Designing a nanobody against a cellobiose-specific IIA component

The target was the PTS system cellobiose-specific IIA component from Anaerolineae.

Target sequence: MEKTTHFNMVEIATNVIVFAGNARNLIMKALNAAYDEDFETAREYMDQAENELRAAHRTQTEVIQSEARGEKLEISLLMNHAQDTLMAAMTELNLAKQLVRMIQKFGGKQD

Starting nanobody, numbered sequentially along the chain: EVQLVESGGGLVQAGGSLRLSCVASGITISDDILAWYRQPPGNERDWVATIIGSIKAYADSVKGRFTVSRDNAKNTLYLQMNSLEPEDTATYYCWDSRSNIWGQGTLVTVSS

Here is the predicted structure of the unmutated complex.
């Protein structure tokens, strides 16, 4: 089966940056919800953020496997930016998960 | 206030052309990585084109028919769409990498 094997490095890198940016926005929304002690909403945003990062990670894996030889400097810088953005978003997700757990343990209200 | 505003969408018959504009305000986009995405009705947002420096790249489905460009003096990103097909029907969004913001979108409807 011949699927498109067109390795559009710009498409992949652009999508990674977009997915990671979406995740970062959702993480901030989750922290805001947790700050307001709405932990159900915070959980929902955190799950959405994780899904965005999973999509970004799958997309970046495609780039690594594509052997993007002979690319122009602008494309290489785009790929570096995409990787940096993804790593930052993944770090923010992991840290935000810990912050929510801390808020739940020390700041949550009683029913 | 930082905004991206798309315009130029509308109803067009298959084979026709449209030129979309995305005007930035509150930021200068001249050195940014910029992209167009589209969201067909009931579907996810799909990549259309990216411009970075001198490089322009396109989705296979639009290559040869669409051209991305920018006018730094007008702080504007463009998408020239030629030979439009019904499958091009979608809301078109511009995206700026530095601010990580999207425009509100402009609807393009291509009738057969």
């Amino acid at each position: 089966m011949e699927k498109t094997t067109h390795f559009n490095m710009v498409e992949i890198a652009t999508n990674v940056i977009v997915f990671a940016g979406n995740a970062r926005n959702l993480i901030m929304k989750a922290l805001n919800a947790a700050y307001d002690e709405d932990f159900e909403t915070a959980r929902e945003y955190m799950d959405q953020a994780e899904n965005e990062l999973r999509a970004a990670h799958r997309t970046q894996t495609e780039v690594i496997q594509s052997e993007a030889r002979g690319e122009k400097l602008e494309i290489s810088l785009l790929m570096n930016h995409a990787q940096d953005t993804l790593m930052a978003a993944m770090t923010e997700l992991n840290l935000a998960k810990q912050l929510v757990r801390m808020i739940q343990k020390f700041g949550g209200k009683q029913d | 206030e930082v905004q991206l505003v798309e315009s130029g969408g509308g109803l067009v018959q298959a084979g026709g052309s449209l030129r979309l504009s995305c005007v930035a305000s509150g930021i200068t986009i001249s050195d940014d990585i910029l992209a167009w995405y589209r969201q067909p009705p009931g579907n996810e947002r799909d990549w259309v084109a990216t411009i970075i420096g001198s490089i322009k790249a396109y989705a296979d489905s639009v290559k040869g028919r669409f051209t991305v460009s920018r006018d730094n003096a007008k702080n504007t990103l463009y998408l020239q769409m030629n030979s439009l097909e019904p499958e091009d029907t979608a809301t078109y969004y511009c995206w700026d990498s530095r601010s990580n913001i999207w425009g509100q979108g402009t609807l393009v409807t291509v009738s057969s």

All structures and binding outcomes here were predicted from modelled interfaces, and none was measured.

Relative to the starting design, which was the first template, G53S, S54F and N100L left predicted binding about the same. In CDR2, G53 and S54 had only grazed the target's E74, and their replacements found no lasting partner. In CDR3, N100 had rested on the target's G21, whereas leucine merely brushed I17, R24 and N25. The binder's W95 also lost contact with the target's T14. The template was kept.

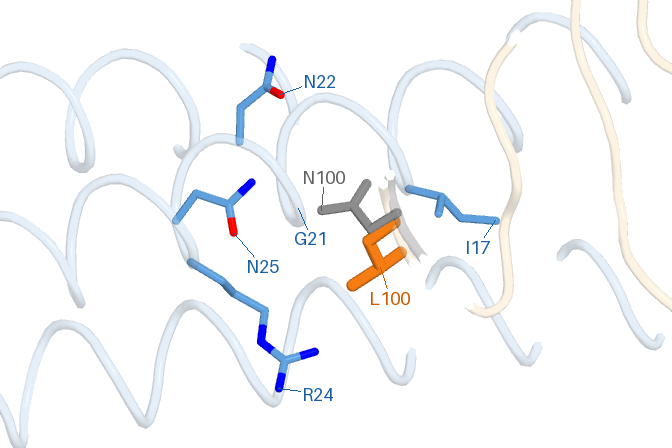
N100L near target I17, G21, R24 and N25, with the old side chain gray, the new one orange and target residues blue. The close-ups each come from a single predicted structure, whose polar contacts are dashed; only those that persist from model to model count as bonds in the text.

The next trial, T50Y, A57H and W95F, weakened predicted binding. The binder's T50 had hydrogen-bonded to the target's T14 and, like A57, leaned on V10, while W95 in CDR3 covered the target's helical T14, I17 and V18. The variant could not be placed reliably. Rings at 50 and 57 may have crowded the helix, and phenylalanine offers less surface than tryptophan.

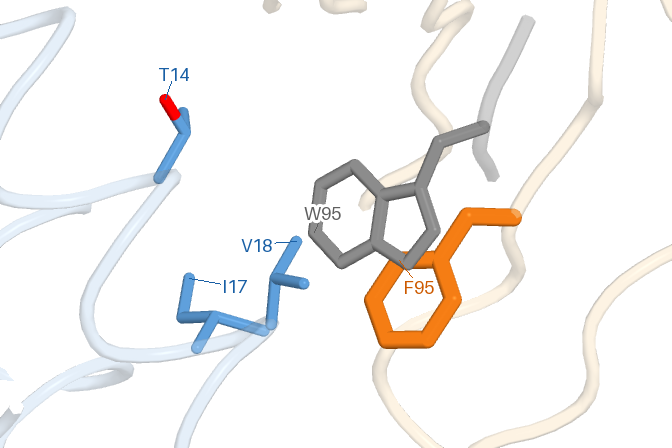
W95F with target T14, I17 and V18.

A variant with T50E, I52V and I55P, all in CDR2, was also expected to bind worse than the template. It removed the hydroxyl suited to the target's T14, shortened the side chain against L78, and put proline where isoleucine had met K72, E74 and I75. With no dependable model of the complex, the loss could not be traced to one substitution.

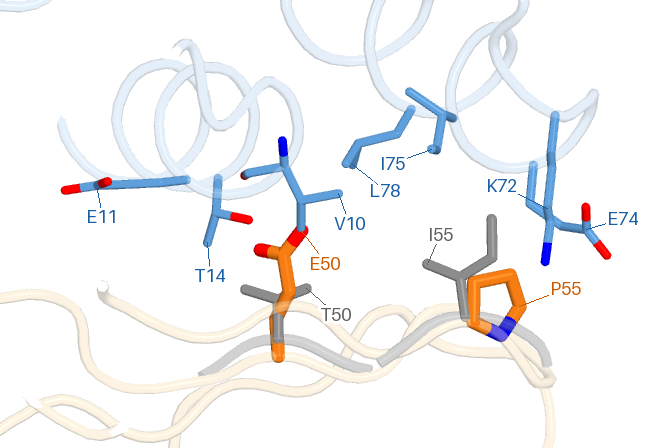
I55P and T50E laid onto the template's pose, with target V10, T14, K72, E74 and I75.

With A35N, S54Y and I55S, predicted affinity declined. A35 in CDR1 had sat lightly against the target's T14, and S54 against E74. Both grew, while I55 gave up the hydrocarbon bulk that had met the target's K72, E74 and I75. Again the binding geometry was too uncertain to show new contacts.

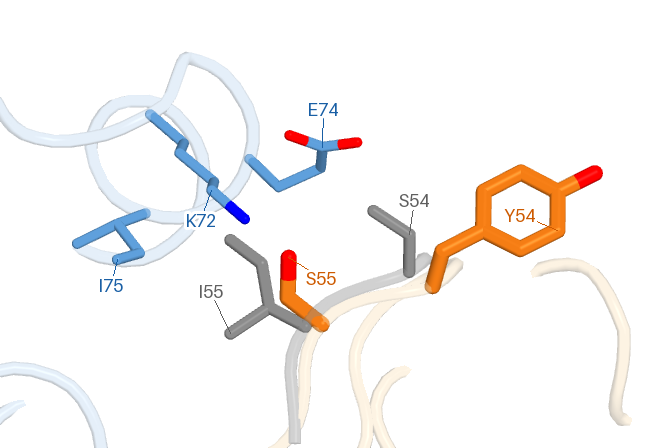
I55S and S54Y laid onto the template's pose, with target K72, E74 and I75.

The calculations indicated that I55E and A57G favored complex formation, and this variant became the template. Glutamate lost isoleucine's contact with the target's I75 but formed a salt bridge with K72, despite lying near the like-charged E74. Glycine eased away from the target's V10, and the binder's I33 gained a contact with H81. Either the charge pair or the extra room at 57 could have helped.

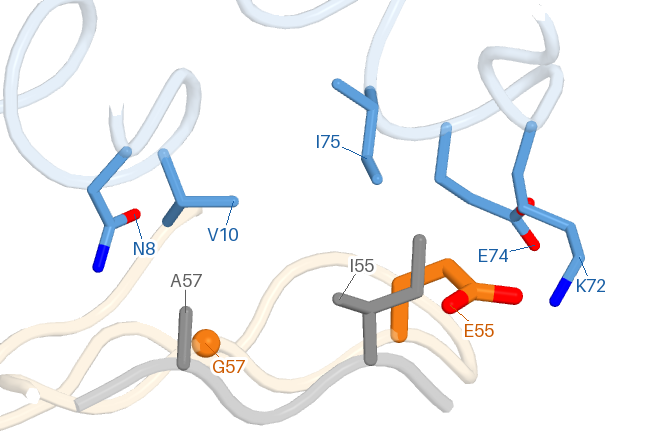
I55E and A57G with target V10, K72, E74 and I75.

Adding A35P, A59R and N100H outperformed that template in the predictions, and all were carried forward. Proline settled against the target's T14, which alanine had only grazed. Histidine gave up asparagine's hydrogen bond to the backbone of the target's G21 but lay across both G21 and R24, and the binder's W95 gained a hydrogen bond to N22. R59 in CDR2, like alanine, hardly reached the target's N8.

Meanwhile, the binder's E55 lost its salt bridge to K72, and S54 lost a hydrogen bond to the target's E74. A closer fit along the helix may have mattered more than those links.

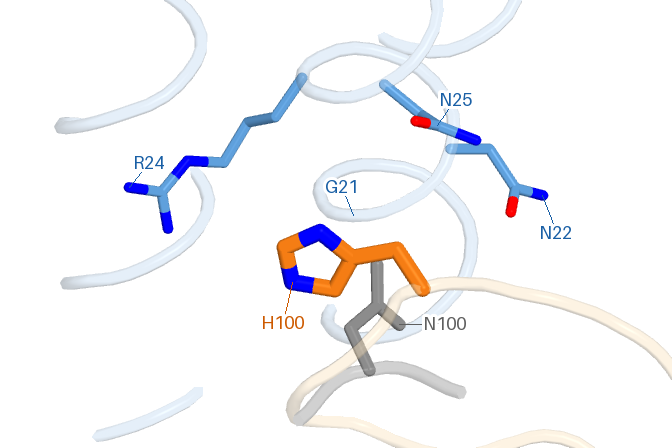
N100H with target G21, N22, R24 and N25.

P35L, R59Q and W95G made the predicted interaction much weaker, and no credible pose emerged. R59 had made little contact, but W95 had spanned the target's I17, V18 and G21 and bonded to N22, which glycine has no side chain to do. Leucine may also have fitted poorly where proline met the target's T14.

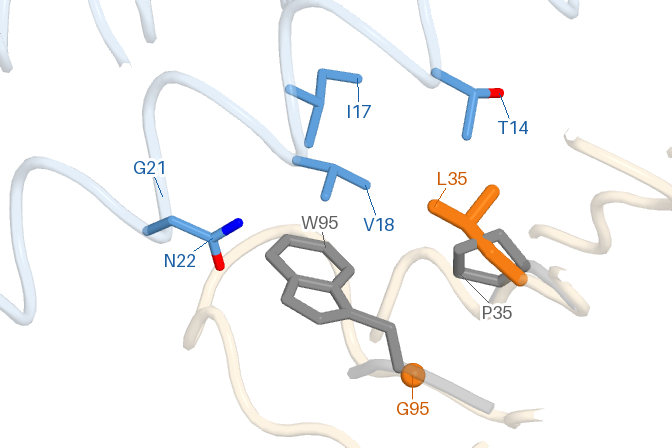
W95G and P35L laid onto the template's pose, with target T14, I17, V18, G21 and N22.

The computed consequence of I33M, I52V and G57S was weakened binding. In CDR1, methionine lay against the target's I17, where isoleucine had met H81. The shorter valine kept only a faint contact with the target's L78, and serine pressed on V10 where glycine had left room. Looser packing at 52 or crowding at 57 could explain the decline.

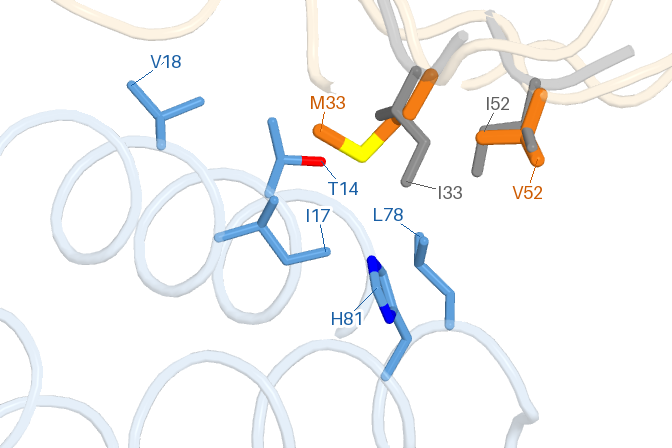
I33M and I52V with target I17, L78 and H81.

I33L, T50S and I52T were predicted to bind about as well as the template, which stayed in place. Leucine traded the target's H81 for T14 and I17, and T52 had no consistent hold on L78. Serine preserved the hydrogen bond to the target's T14, suggesting that a small hydroxyl-bearing side chain was enough at position 50.

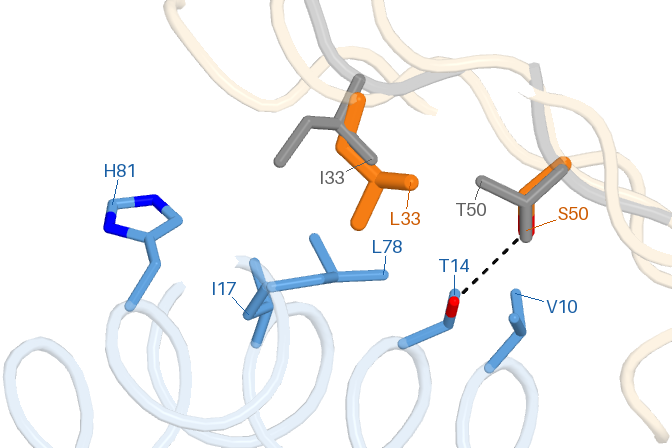
I33L and T50S with target V10, T14, I17, L78 and H81.

Predicted affinity improved with I33S, I52T and S97D, which together gave the new template. The small S33 left the target's H81 and only skimmed I17 and L78. In CDR3, where S97 had lacked a partner, aspartate lay against H81 and hydrogen-bonded to it, a natural pairing for a carboxylate and a histidine. This time T52 kept the contact with L78. Exchanging a hydrophobic neighbor of H81 for a polar one plausibly helped, though no substitution was tested alone.

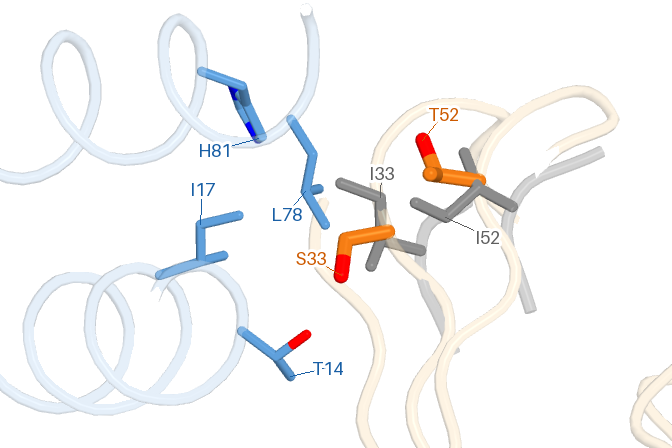
I33S and I52T with target T14, I17, L78 and H81.

In the calculations, T50Y, T52K and W95H strongly disfavored complex formation. Tyrosine replaced the compact partner of the target's V10 and T14, lysine brought a charge to a site facing the hydrophobic L78, and histidine offered a smaller ring to I17, V18 and G21. No pose was trustworthy enough to separate these possible causes.

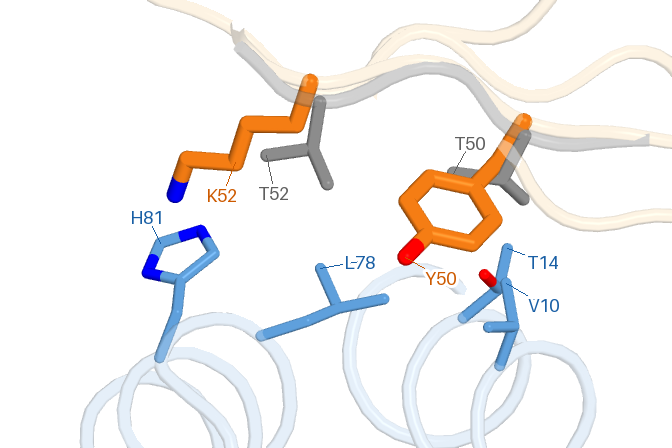
T50Y and T52K laid onto the template's pose, with target V10, T14, L78 and H81.

R59A, S99T and H100N underperformed the template in predicted binding. Positions 59 and 99 lost only glancing contacts with the target's N8 and N25, respectively. Asparagine at 100 still met the target's G21 but no longer R24, and the binder's W95 lost both its G21 contact and its hydrogen bond to N22. That bond had arrived along with H100 and R59, so histidine may have helped seat CDR3 on the helix.

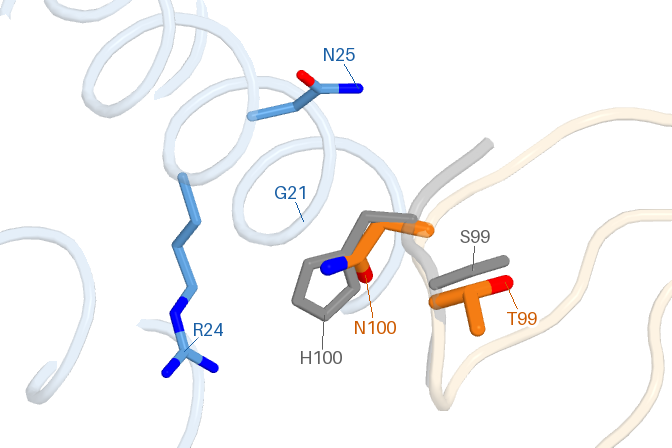
H100N and S99T with target G21, R24 and N25.

G57N and I101G made the modelled interaction far weaker. Asparagine pushed up against the target's V10, while glycine at 101 in CDR3 lost a light contact with N25. Elsewhere, the binder's T50 slipped off V10, Y58 lost its backbone hydrogen bond to the target's loop residue N8, and D97 no longer lay snugly against H81. Crowding at 57 or a more flexible CDR3 may have shifted the whole fit.

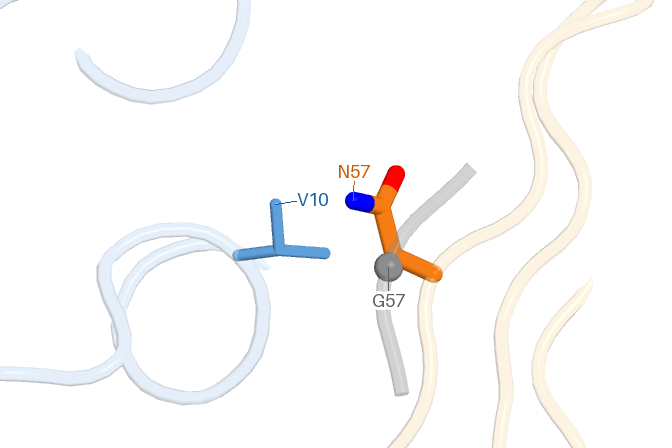
G57N with target V10.

D31G and L34A in CDR1, together with S54D, roughly preserved predicted binding and were not adopted. None of these positions engaged the target consistently before or after, although the binder's T50 lost its contact with the target's V10.

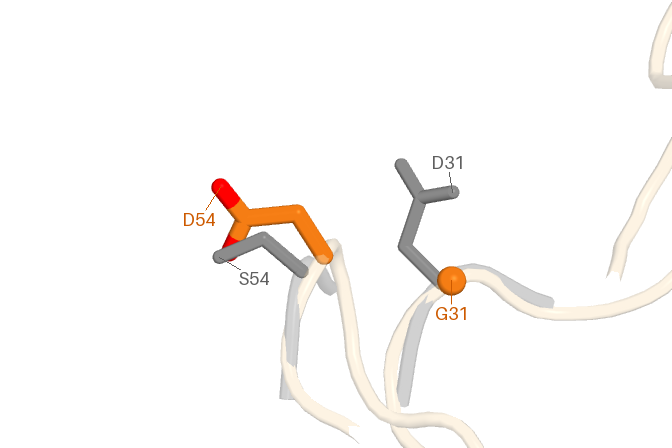
S54D and D31G, with no target residue close enough to be drawn.

D31G and S54D without L34A were likewise expected to bind about as well as the template. Both stayed off the target, and the binder's T50 again left V10. Comparison with the previous trial suggested that L34A had made little difference.

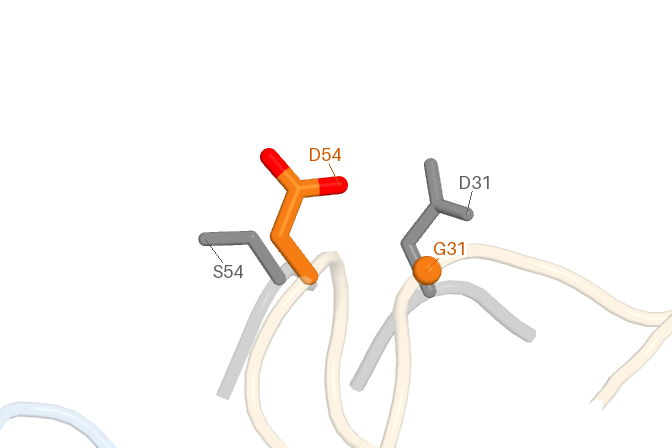
S54D and D31G, again with no target residue near enough to show.

Combining D31G, G53R and S54D brought no clear change in predicted affinity. Arginine could in principle pair with the target's nearby E74, but it formed no stable contact, and neither did the other new residues. The template was retained.

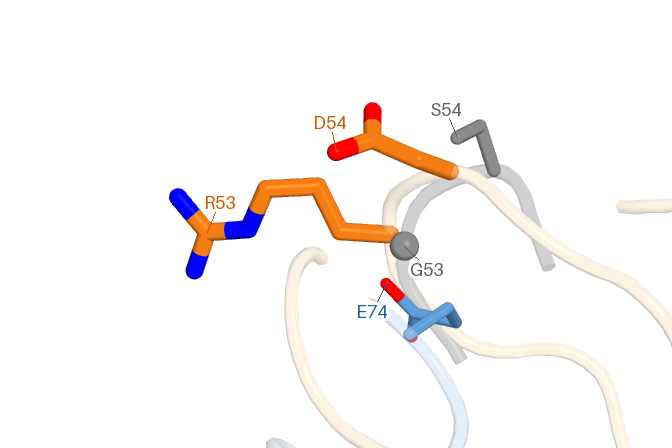
S54D and G53R with target E74.

The calculations showed D32S and D97S strongly disfavoring the complex. Both binder aspartates, D32 in CDR1 and D97 in CDR3, had rested against the target's H81, with D97 also hydrogen-bonding to it. Neither serine engaged the target. This pointed to H81 as an anchor, without revealing which aspartate mattered more.

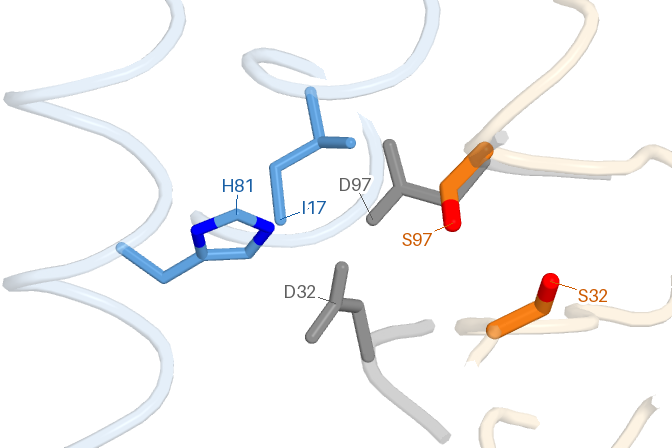
D97S and D32S with target I17 and H81.

P35V and S99K fell far below the template in predicted binding. Valine still met the target's T14, and lysine, like serine, only brushed N25. The binder's D60 gained a hydrogen bond to the target's N8, but its framework residue Y37 lost contact with T14, and T50 with V10. These modest shifts did not readily explain so large a drop.

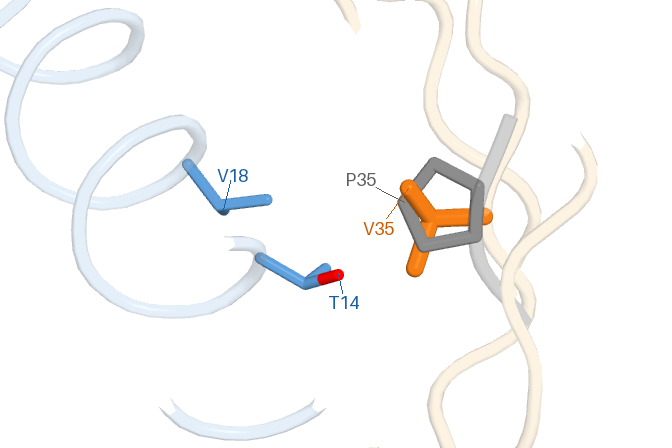
P35V with target T14 and V18.

The best design overall was therefore the template from the tenth trial, carrying I33S, A35P, I52T, I55E, A57G, A59R, S97D and N100H. It was predicted to bind far better than the starting nanobody, with moderate confidence in the modelled interface.

Final sequence: EVQLVESGGGLVQAGGSLRLSCVASGITISDDSLPWYRQPPGNERDWVATITGSEKGYRDSVKGRFTVSRDNAKNTLYLQMNSLEPEDTATYYCWDDRSHIWGQGTLVTVSS

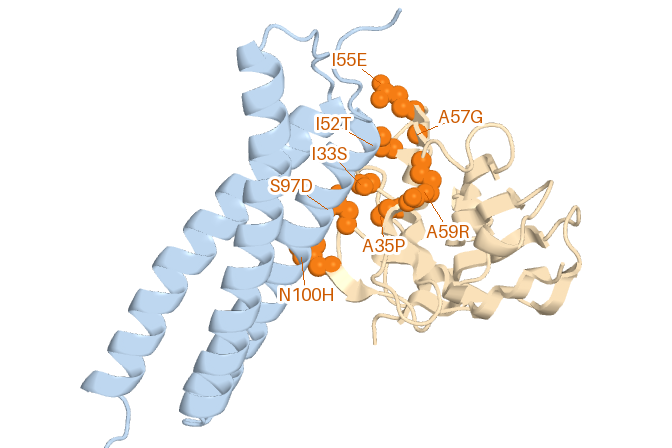
The whole final complex, with the target pale blue, the binder pale orange and side chains that differ from the start as orange spheres.

The predictions favored a binder that covered the target's helix from V10 to R24 with aromatic side chains. In the framework, W47 lay over the target's N8, V10, E11 and T14, Y37 met T14 and V18 and hydrogen-bonded to N15, and W102 rested on V18. None of these was varied. In CDR3, W95 covered the target's I17, V18 and G21 and bonded to N22, while H100 reached G21 and R24.

Between the rings, the models preferred compact binder residues: proline at 35 and threonine or serine at 50 against the target's T14, and glycine at 57 beside V10, next to the backbone hydrogen bond from Y58 to N8. On the target's other helical patch, they favored aspartates at binder positions 32 and 97 against H81, with a small serine at 33 and threonine at 52 against L78. Binder positions 31, 34, 53 and 54 appeared tolerant, and E55 was not among the final design's main contacts.

The changes to avoid, judged from trials that always combined substitutions, were replacing W95, putting a large or charged side chain at 50, exchanging P35 for valine or leucine, enlarging G57, and removing the aspartate pair that faced the target's H81.